User: How does this starting antibody Fv sit on its target, an HxlR family transcriptional regulator from Cyanophyceae?

Target: MPMPHAQNGTKISGTKLDSPVHLMLSYIGGKWAILILQELFQGSRRTNEFLSALPGISTKTLTARLRELESYGLVKRTVFPEVPPRVEYALTAKGQEVQPIMAALDQVGQHWLIHSPASRPTTLYGTRSR

Starting design: VH: QVQLQESGPGLVAPSQSLSITCTVSGFSLTSYNVNWVRQPPGKGLEWLGMIRKDGPTYYNSALKSRLSISKDNSKSQVFLKMNSLHTDDTARYYCARADYQALKYWGQGTTVTVSS VL: DIVLTQSPASLSASVGETVTITCRASGNIDNYLAWYQQKQGKSPQLLVYYAKRLEDGVPSRFSGSGSGTQYSLKINSLQPDDFGSYYCQHIDNVKTFGGGTKLEIK

Backbone model:
Amino acid sequence: MPMPHAQNGTKISGTKLDSPVHLMLSYIGGKWAILILQELFQGSRRTNEFLSALPGISTKTLTARLRELESYGLVKRTVFPEVPPRVEYALTAKGQEVQPIMAALDQVGQHWLIHSPASRPTTLYGTRSR
Amino acid sequence: QVQLQESGPGLVAPSQSLSITCTVSGFSLTSYNVNWVRQPPGKGLEWLGMIRKDGPTYYNSALKSRLSISKDNSKSQVFLKMNSLHTDDTARYYCARADYQALKYWGQGTTVTVSS
Amino acid sequence: DIVLTQSPASLSASVGETVTITCRASGNIDNYLAWYQQKQGKSPQLLVYYAKRLEDGVPSRFSGSGSGTQYSLKINSLQPDDFGSYYCQHIDNVKTFGGGTKLEIK
């Protein structure tokens, strides 16, 4: 469970306040977090659907990232009482607030596909963990 | 500039099959989901189905047994097929691109009349 | 599939009035909801997605609200160009439209 953060207000002695950008990176700055959120903007998902959409992620890494995002209140996990049980993940209302970040990433990425930097990575994501 | 354009047969006999082509430009079918929606004359919108950028399809449960959606990424075309037509399948048929699951870009639609 | 019940089915209002259209879902949809406007003879146009996010270019007199199973679209200071039909839509993998609301000039 994440600690409450005071934004430019009162704080506990000895606690360093993060900038708004640092705060966002602490929630979504991990290697896979953005891609998981991007997939959930396409609809609710089961574990296997993530594995198909995100080549190179392991089940262990995916489960860990989903649990983190759930603990942050950005993702909701729902278990449907079917046989076998169906587990689905969806964005919460707070998770949906991330949409402008996804849009900005897409916009800059589209521009850079046309107006490339000097060199371009040969892979998007590998099997490396966060 | 994102555009979608539907092309269909206009008039079809009952019990036959409907085929409509959605031709897209300004984006790649490997990057966005495409949806099909219809509207009978004087009535509301009815979602038919979707083909995802990565291939999987989803259908309106009530129509699933009669619907098939496919695409050809290289030709920038999405196809709707509906079997066993009834006169109440008469409608304007739209294709639409979803952005963040909302249907942001729509074609003008094509009218299909099912009549004997 | 989720069923969306829109109300009212039709509505008459005068220019300058404020109107509210409601959309009730058969189960929790977690703000996966969009609103569309359709003018006579035209394709639908997106107004709102994720229940309350206004699409670019849509006037700020439109606003969406709600959560869980209850959602609303509000149009402040109604303009002549706002008359037409309005639809809510559940925007998950399987999508469903509400039955629509026809907004007519009084």
């Amino acid at each position: 469970m994440p600690m409450p953060h005071a934004q430019n207000g009162t704080k506990i002695s000895g606690t360093k306040l993060d900038s708004p950008v640092h705060l966002m990176l602490s929630y979504i700055g991990g290697k896979w977090a953005i891609l998981i959120l991007q997939e959930l903007f396409q609809g609710s998902r089961r574990t296997n659907e993530f594995l198909s959409a995100l080549p190179g992620i392991s089940t262990k890494t995916l489960t860990a990232r989903l649990r983190e995002l759930e603990s942050y209140g950005l993702v909701k996990r729902t278990v449907f009482p079917e046989v076998p049980p169906r587990v689905e993940y969806a964005l919460t209302a707070k998770g949906q607030e991330v949409q402008p970040i996804m849009a900005a990433l897409d916009q800059v990425g589209q521009h850079w596909l046309i107006h490339s930097p000097a060199s371009r990575p040969t892979t998007l994501y590998g099997t490396r963990s966060r | 500039q994102v555009q979608l354009q539907e092309s269909g047969p206009g008039l079809v006999a009952p019990s036959q099959s409907l085929s409509i082509t959605c031709t897209v430009s300004g984006f790649s079918l490997t990057s966005y989901n495409v949806n099909w929606v219809r509207q009978p004359p004087g009535k509301g919108l009815e979602w038919l189905g979707m083909i995802r950028k990565d291939g999987p399809t989803y259908y309106n449960s009530a129509l699933k047994s009669r619907l098939s959606i496919s695409k050809d990424n290289s030709k920038s075309q999405v196809f709707l097929k509906m079997n066993s037509l009834h006169t109440d399948d008469t409608a304007r048929y739209y294709c639409a691109r979803a952005d963040y699951q909302a249907l942001k870009y729509w074609g003008q639609g094509t009218t299909v009349t099912v009549s004997s | 599939d989720i069923v969306l019940t829109q109300s009212p089915a039709s509505l008459s209002a005068s220019v300058g009035e404020t109107v509210t259209i409601t959309c009730r879902a058969s189960g929790n949809i977690d703000n996966y909801l969009a609103w569309y406007q359709q003018k006579q003879g035209k394709s639908p146009q997106l107004l709102v997605y994720y229940a309350k996010r206004l699409e670019d270019g849509v006037p700020s007199r439109f606003s969406g609200s709600g959560s869980g199973t209850q959602y609303s679209l509000k149009i402040n200071s109604l303009q002549p160009d706002d008359f037409g039909s309005y639809y809510c839509q559940h925007i998950d993998n399987v999508k469903t439209f509400g039955g629509g609301t026809k907004l007519e000039i009084k």

Model: Numbering runs sequentially along each chain. Heavy-chain Tyr100 lies against target Phe41, Gln99, Met102 and Ala103, while light-chain Tyr49, Tyr50 and Arg53 meet the same helix around target Gln96 and Gln99. Light-chain Asp92 and Asn93 hydrogen-bond to the target's Ser44 loop. Salt bridges join heavy-chain Arg52 to target Glu39 and light-chain Asp30 to target Lys76.

All structures and binding outcomes here are computed, with no experiment behind them.

User: What does light-chain Arg53Asp do in CDR-L2?

Model: Predicted binding is sharply reduced. The arginine hydrogen-bonds to target Gln99 and rests against Pro100. The variant cannot be placed reliably, but a short, acidic aspartate probably fails to replace those contacts. The start remains the incumbent, the best design so far.

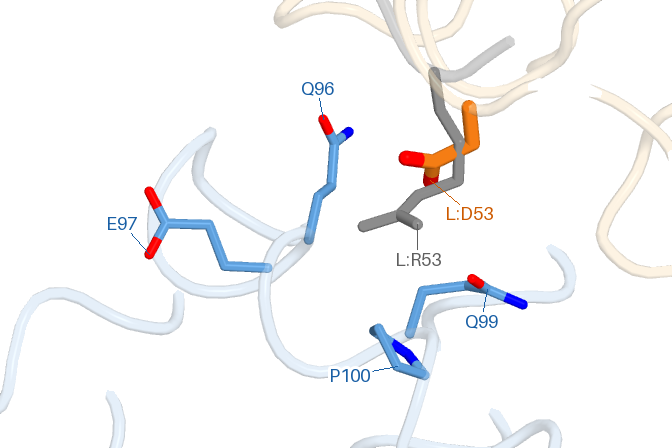
Light-chain Arg53Asp near target Gln99 and Pro100, with the old side chain gray, the new one orange and target residues blue. Here and below, any dashes link polar atoms that lie close in one sampled model; a bond that most other predictions lack is treated as absent in the text.

User: And heavy-chain Tyr100Phe + light-chain Glu55Asn?

Model: This step improves predicted binding and becomes the incumbent. In CDR-H3, phenylalanine gives up a hydrogen bond to the target's Ala103 backbone but keeps the ring's packing, plausibly suiting this largely nonpolar patch. Light-chain position 55 makes no lasting contact either way. Elsewhere, some hydrogen bonds come and go, and heavy-chain Arg52 gains a salt bridge to target Glu49. Neither change can be credited alone.

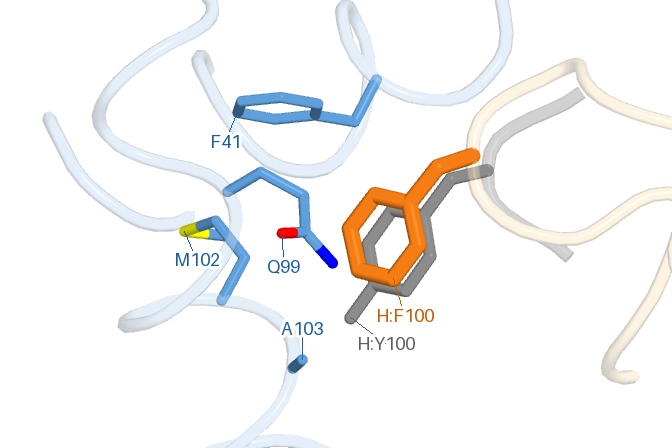
Heavy-chain Tyr100Phe beside target Phe41, Gln99, Met102 and Ala103.

User: What about light-chain Tyr32Leu + Asp92Val?

Model: Predicted binding is essentially unchanged, so the incumbent stays. In CDR-L1, tyrosine lies against target Ala90 and Leu91 and bonds to the latter's backbone; leucine only grazes Leu91 and Gln96. In CDR-L3, nonpolar valine loses the aspartate's hydrogen bonds to target Ser44.

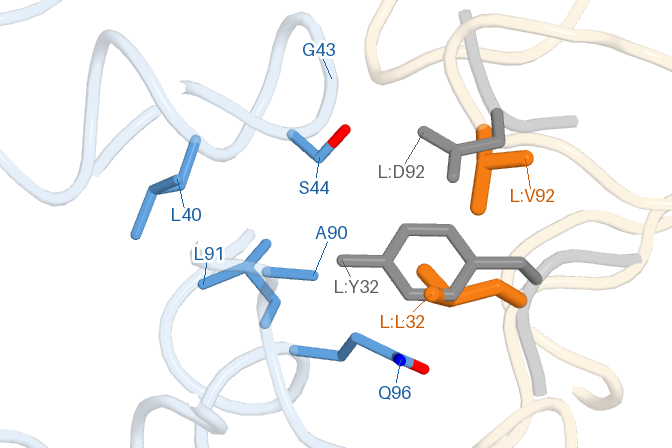
Light-chain Tyr32Leu + Asp92Val with target Ser44, Ala90, Leu91 and Gln96.

User: How does heavy-chain Gln101Asp + light-chain Tyr32Phe fare?

Model: It leaves predicted binding about the same, and neither change is kept. Glutamine spans target Phe41, Gln42 and Gly43, whereas the shorter aspartate reaches only Gln42. Phenylalanine still touches target Leu91 but lacks the hydroxyl to bond with it. A regained bond from light-chain Tyr50 to the target's Phe41 backbone may compensate.

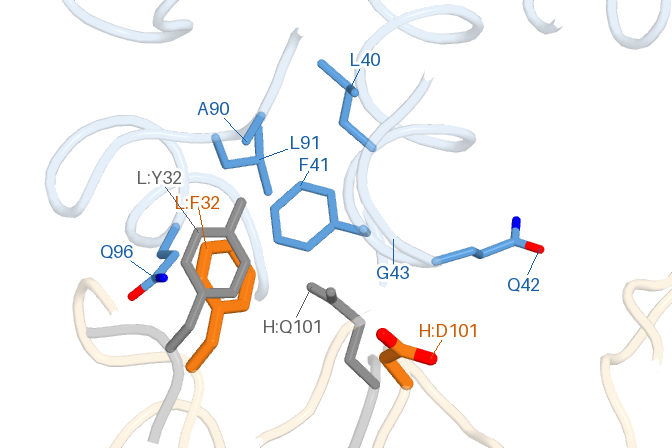
Heavy-chain Gln101Asp + light-chain Tyr32Phe with target Phe41, Gln42 and Leu91.

User: And heavy-chain Tyr32Arg + Phe100Leu?

Model: Predicted binding is greatly reduced. In CDR-H1, arginine turns a hydrogen bond with target Asp106 into a salt bridge. Leucine, however, touches only target Gln99, abandoning Phe41, Met102 and Ala103. That lost packing is the likelier cause, though the changes come together.

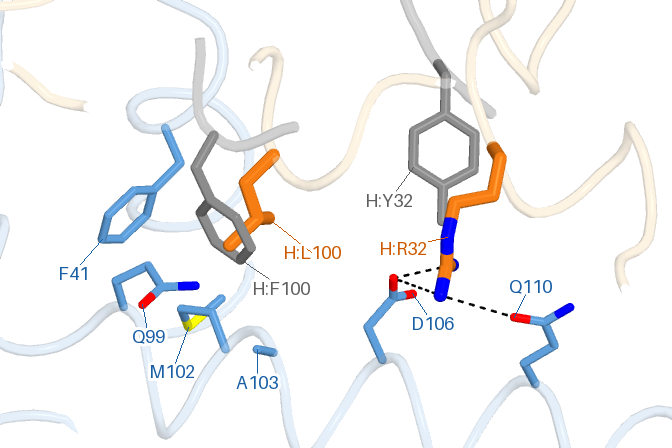
Heavy-chain Tyr32Arg + Phe100Leu with target Phe41, Met102, Asp106 and Gln110.

User: What happens with light-chain Asp92Trp?

Model: It reduces predicted binding steeply, and no dependable bound arrangement emerges. Aspartate bonds to both the backbone and side chain of target Ser44; the bulky indole probably disrupts that fit.

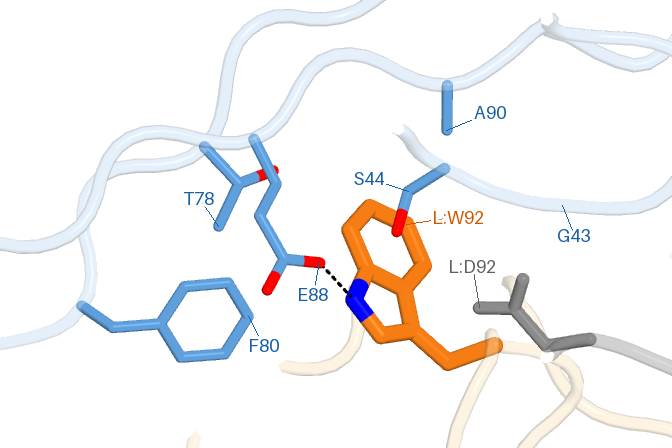
Light-chain Asp92Trp near target Gly43, Ser44 and Phe80.

User: How about heavy-chain Tyr58Thr + Phe100Met?

Model: Predicted binding is reduced. In CDR-H2, the shorter threonine loses tyrosine's hydrogen bond to target Glu49, whose salt bridge with heavy-chain Arg52 also goes. Methionine keeps target Phe41, Met102 and Ala103 but misses Gln99. Either change could be responsible.

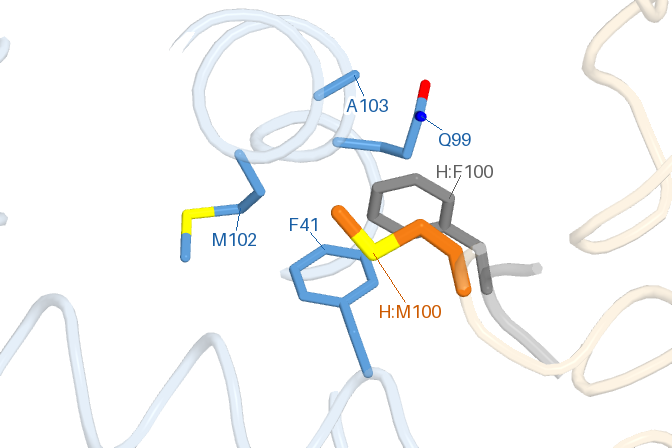
Heavy-chain Phe100Met beside target Phe41, Gln99, Met102 and Ala103.

User: What does light-chain Tyr32Leu do alone?

Model: Predicted binding is improved, making this the incumbent. Leucine surrenders the tyrosine's contacts with target Ala90 and Leu91 and merely brushes Gln96, so the contacts do not explain the gain. The result does suggest that light-chain Asp92Val cancels this benefit in the earlier pair.

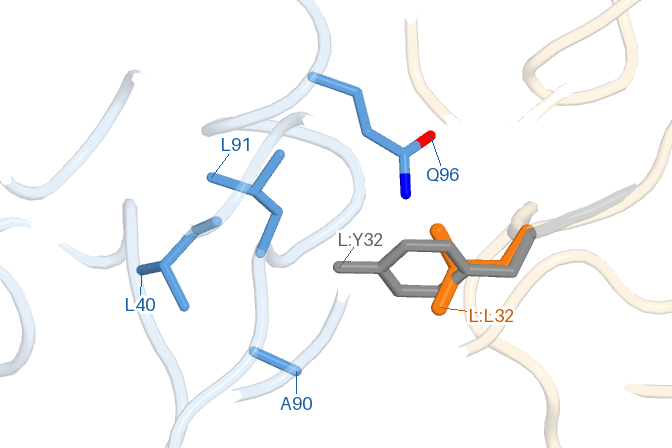
Light-chain Tyr32Leu with target Leu40, Ala90, Leu91 and Gln96.

User: And light-chain Tyr50Asn, in CDR-L2?

Model: Here predicted binding is strongly reduced. The tyrosine lies across target Phe41, Gln96 and Gln99. Asparagine touches Gln96 and hydrogen-bonds to Gln99 but loses Phe41, and neighbouring light-chain contacts fall away.

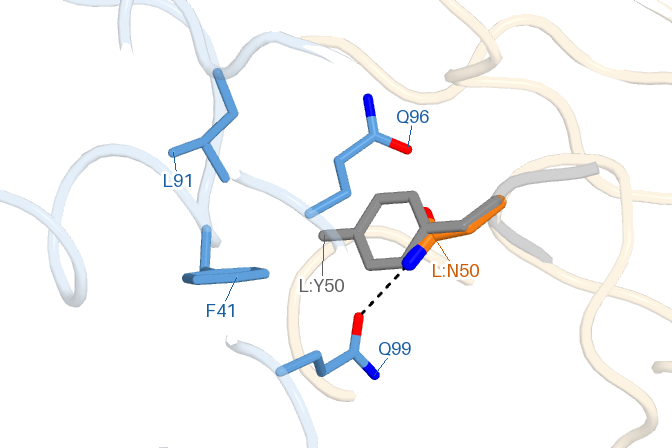
Light-chain Tyr50Asn beside target Phe41, Gln96 and Gln99.

User: What about light-chain Tyr50Gln?

Model: Predicted binding is again greatly reduced. Of the ring's target partners, glutamine retains only Gln99. An amide of either length seems a poor substitute for a broad aromatic face.

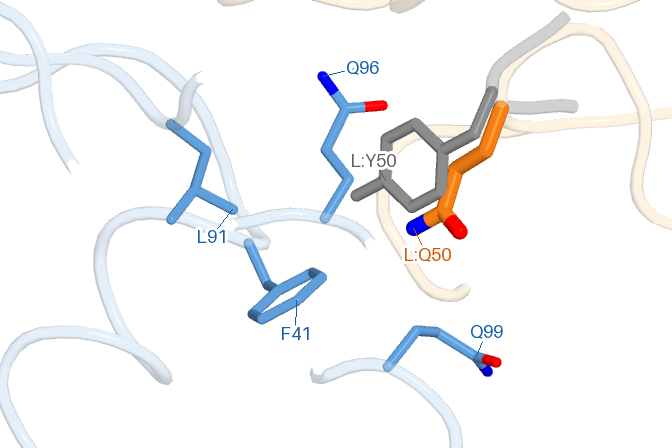
Light-chain Tyr50Gln beside target Phe41, Gln96 and Gln99.

User: How does heavy-chain Lys53Glu + light-chain Asp30Leu turn out?

Model: This step sharply reduces predicted binding and leaves the placement uncertain. In the incumbent, the lysine pairs with target Glu39 and the aspartate with target Lys76. Reversing one charge and removing the other presumably breaks both salt bridges, though their separate costs are unknown.

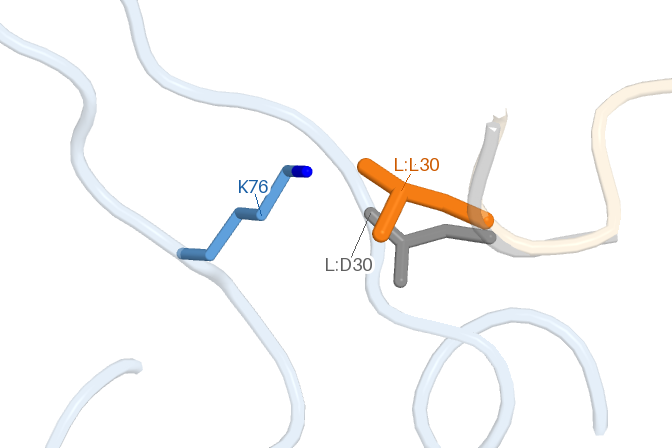
Light-chain Asp30Leu near target Lys76, with the variant laid onto the earlier design's pose.

User: And light-chain Tyr50Arg + Asp92Ser?

Model: Predicted binding is heavily reduced, with no trustworthy model of the complex. Arginine probably cannot reproduce the ring's fit against target Phe41, and serine may hold target Ser44 less well than aspartate does.

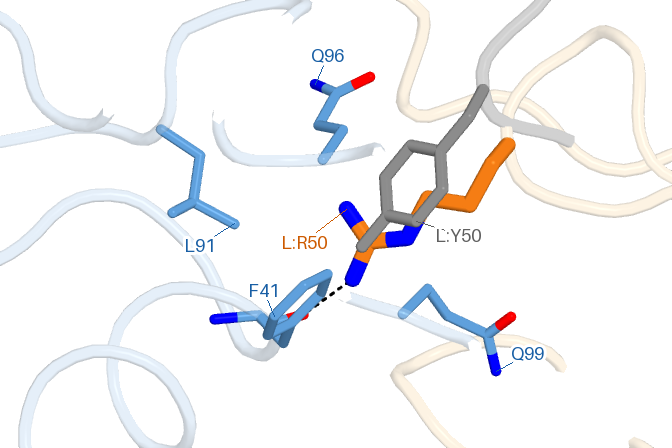
Light-chain Tyr50Arg near target Phe41, Gln96 and Gln99.

User: What does heavy-chain Thr57Leu do?

Model: Predicted binding is effectively unchanged. Neither side chain at this CDR-H2 position consistently reaches the target, and the incumbent stands.

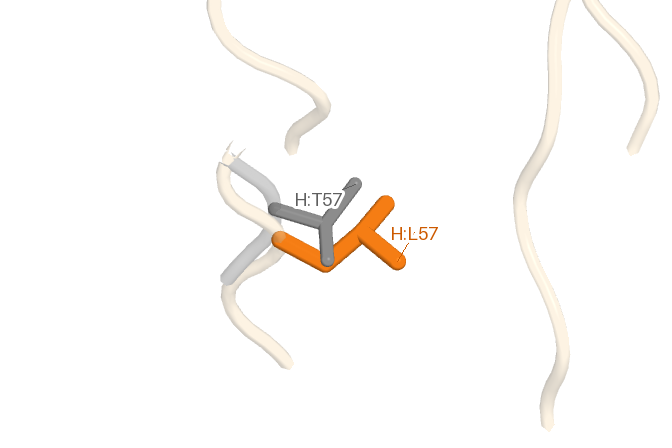
Heavy-chain Thr57Leu, with no target residue close enough to draw.

User: And heavy-chain Ser31Thr?

Model: That also leaves predicted binding about level, and it is not kept. The CDR-H1 serine has no regular partner, and threonine only skims target Gln110.

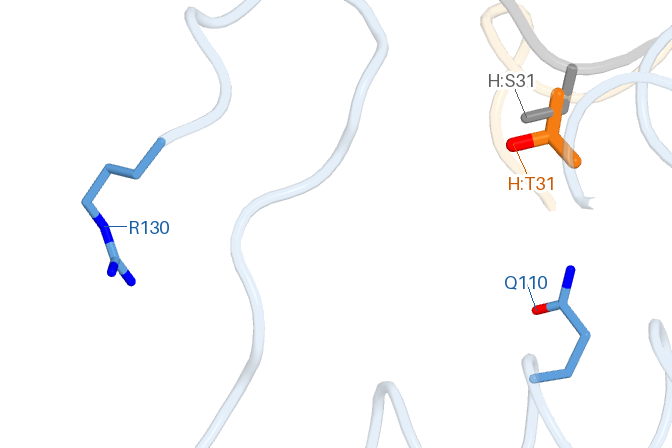
Heavy-chain Ser31Thr with target Gln110 and Arg130.

User: What about heavy-chain Arg52Glu + light-chain Asp30Glu?

Model: Predicted binding is roughly unchanged, so the incumbent holds. Arginine bonds to the target's loop backbone and pairs with Glu39, but sits near the like-charged Arg45. Its replacement pairs with target Arg45 and sits near Glu39, apparently trading one attraction and repulsion for another. The light-chain glutamate preserves the salt bridge to target Lys76.

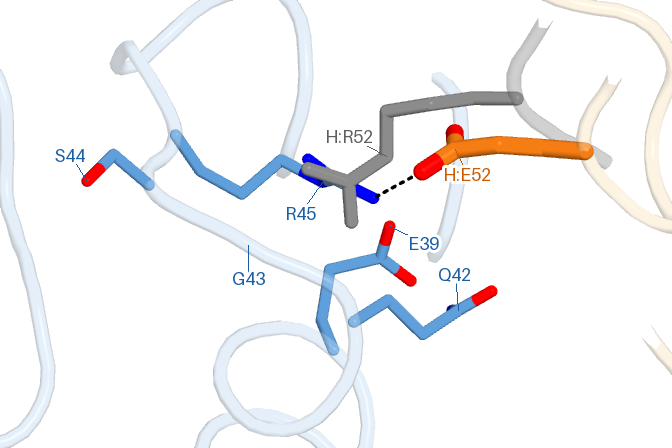
Heavy-chain Arg52Glu with target Glu39, Gly43, Ser44 and Arg45.

User: Which design is best overall, and what does this target want?

Model: The best carries heavy-chain Tyr100Phe + light-chain Tyr32Leu + light-chain Glu55Asn. Its predicted binding is greatly improved over the start, with moderate confidence in the modelled interface.

Final design: VH: QVQLQESGPGLVAPSQSLSITCTVSGFSLTSYNVNWVRQPPGKGLEWLGMIRKDGPTYYNSALKSRLSISKDNSKSQVFLKMNSLHTDDTARYYCARADFQALKYWGQGTTVTVSS VL: DIVLTQSPASLSASVGETVTITCRASGNIDNLLAWYQQKQGKSPQLLVYYAKRLNDGVPSRFSGSGSGTQYSLKINSLQPDDFGSYYCQHIDNVKTFGGGTKLEIK

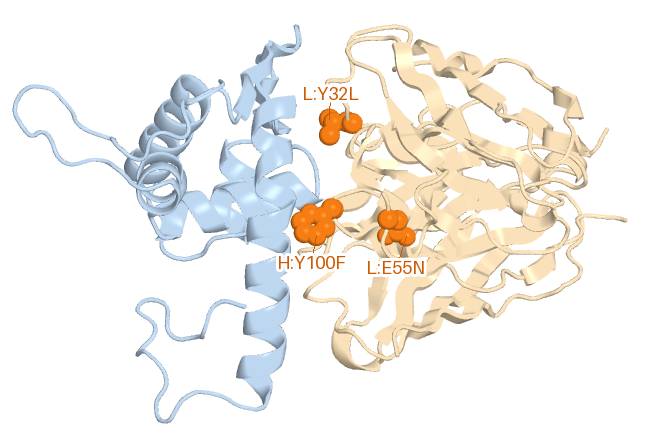
The final complex, with the target pale blue, the binder pale orange and side chains that differ from the start as orange spheres.

The predictions favor aromatic rings around target Phe41 and the Gln99 helix: phenylalanine at heavy-chain 100 and tyrosine at light-chain 50, supported by light-chain Arg53. They also favor a small polar partner for target Ser44, light-chain Asp92, and leucine over tyrosine at light-chain 32.

Paired changes suggest keeping an acid at light-chain 30 for target Lys76 and a base at heavy-chain 53 for target Glu39, while heavy-chain 52 appears to accept either charge.

The predictions disfavor amides at light-chain 50, aspartate at light-chain 53 and a bulky ring at light-chain 92. Less certainly, they argue against aliphatic side chains at heavy-chain 100.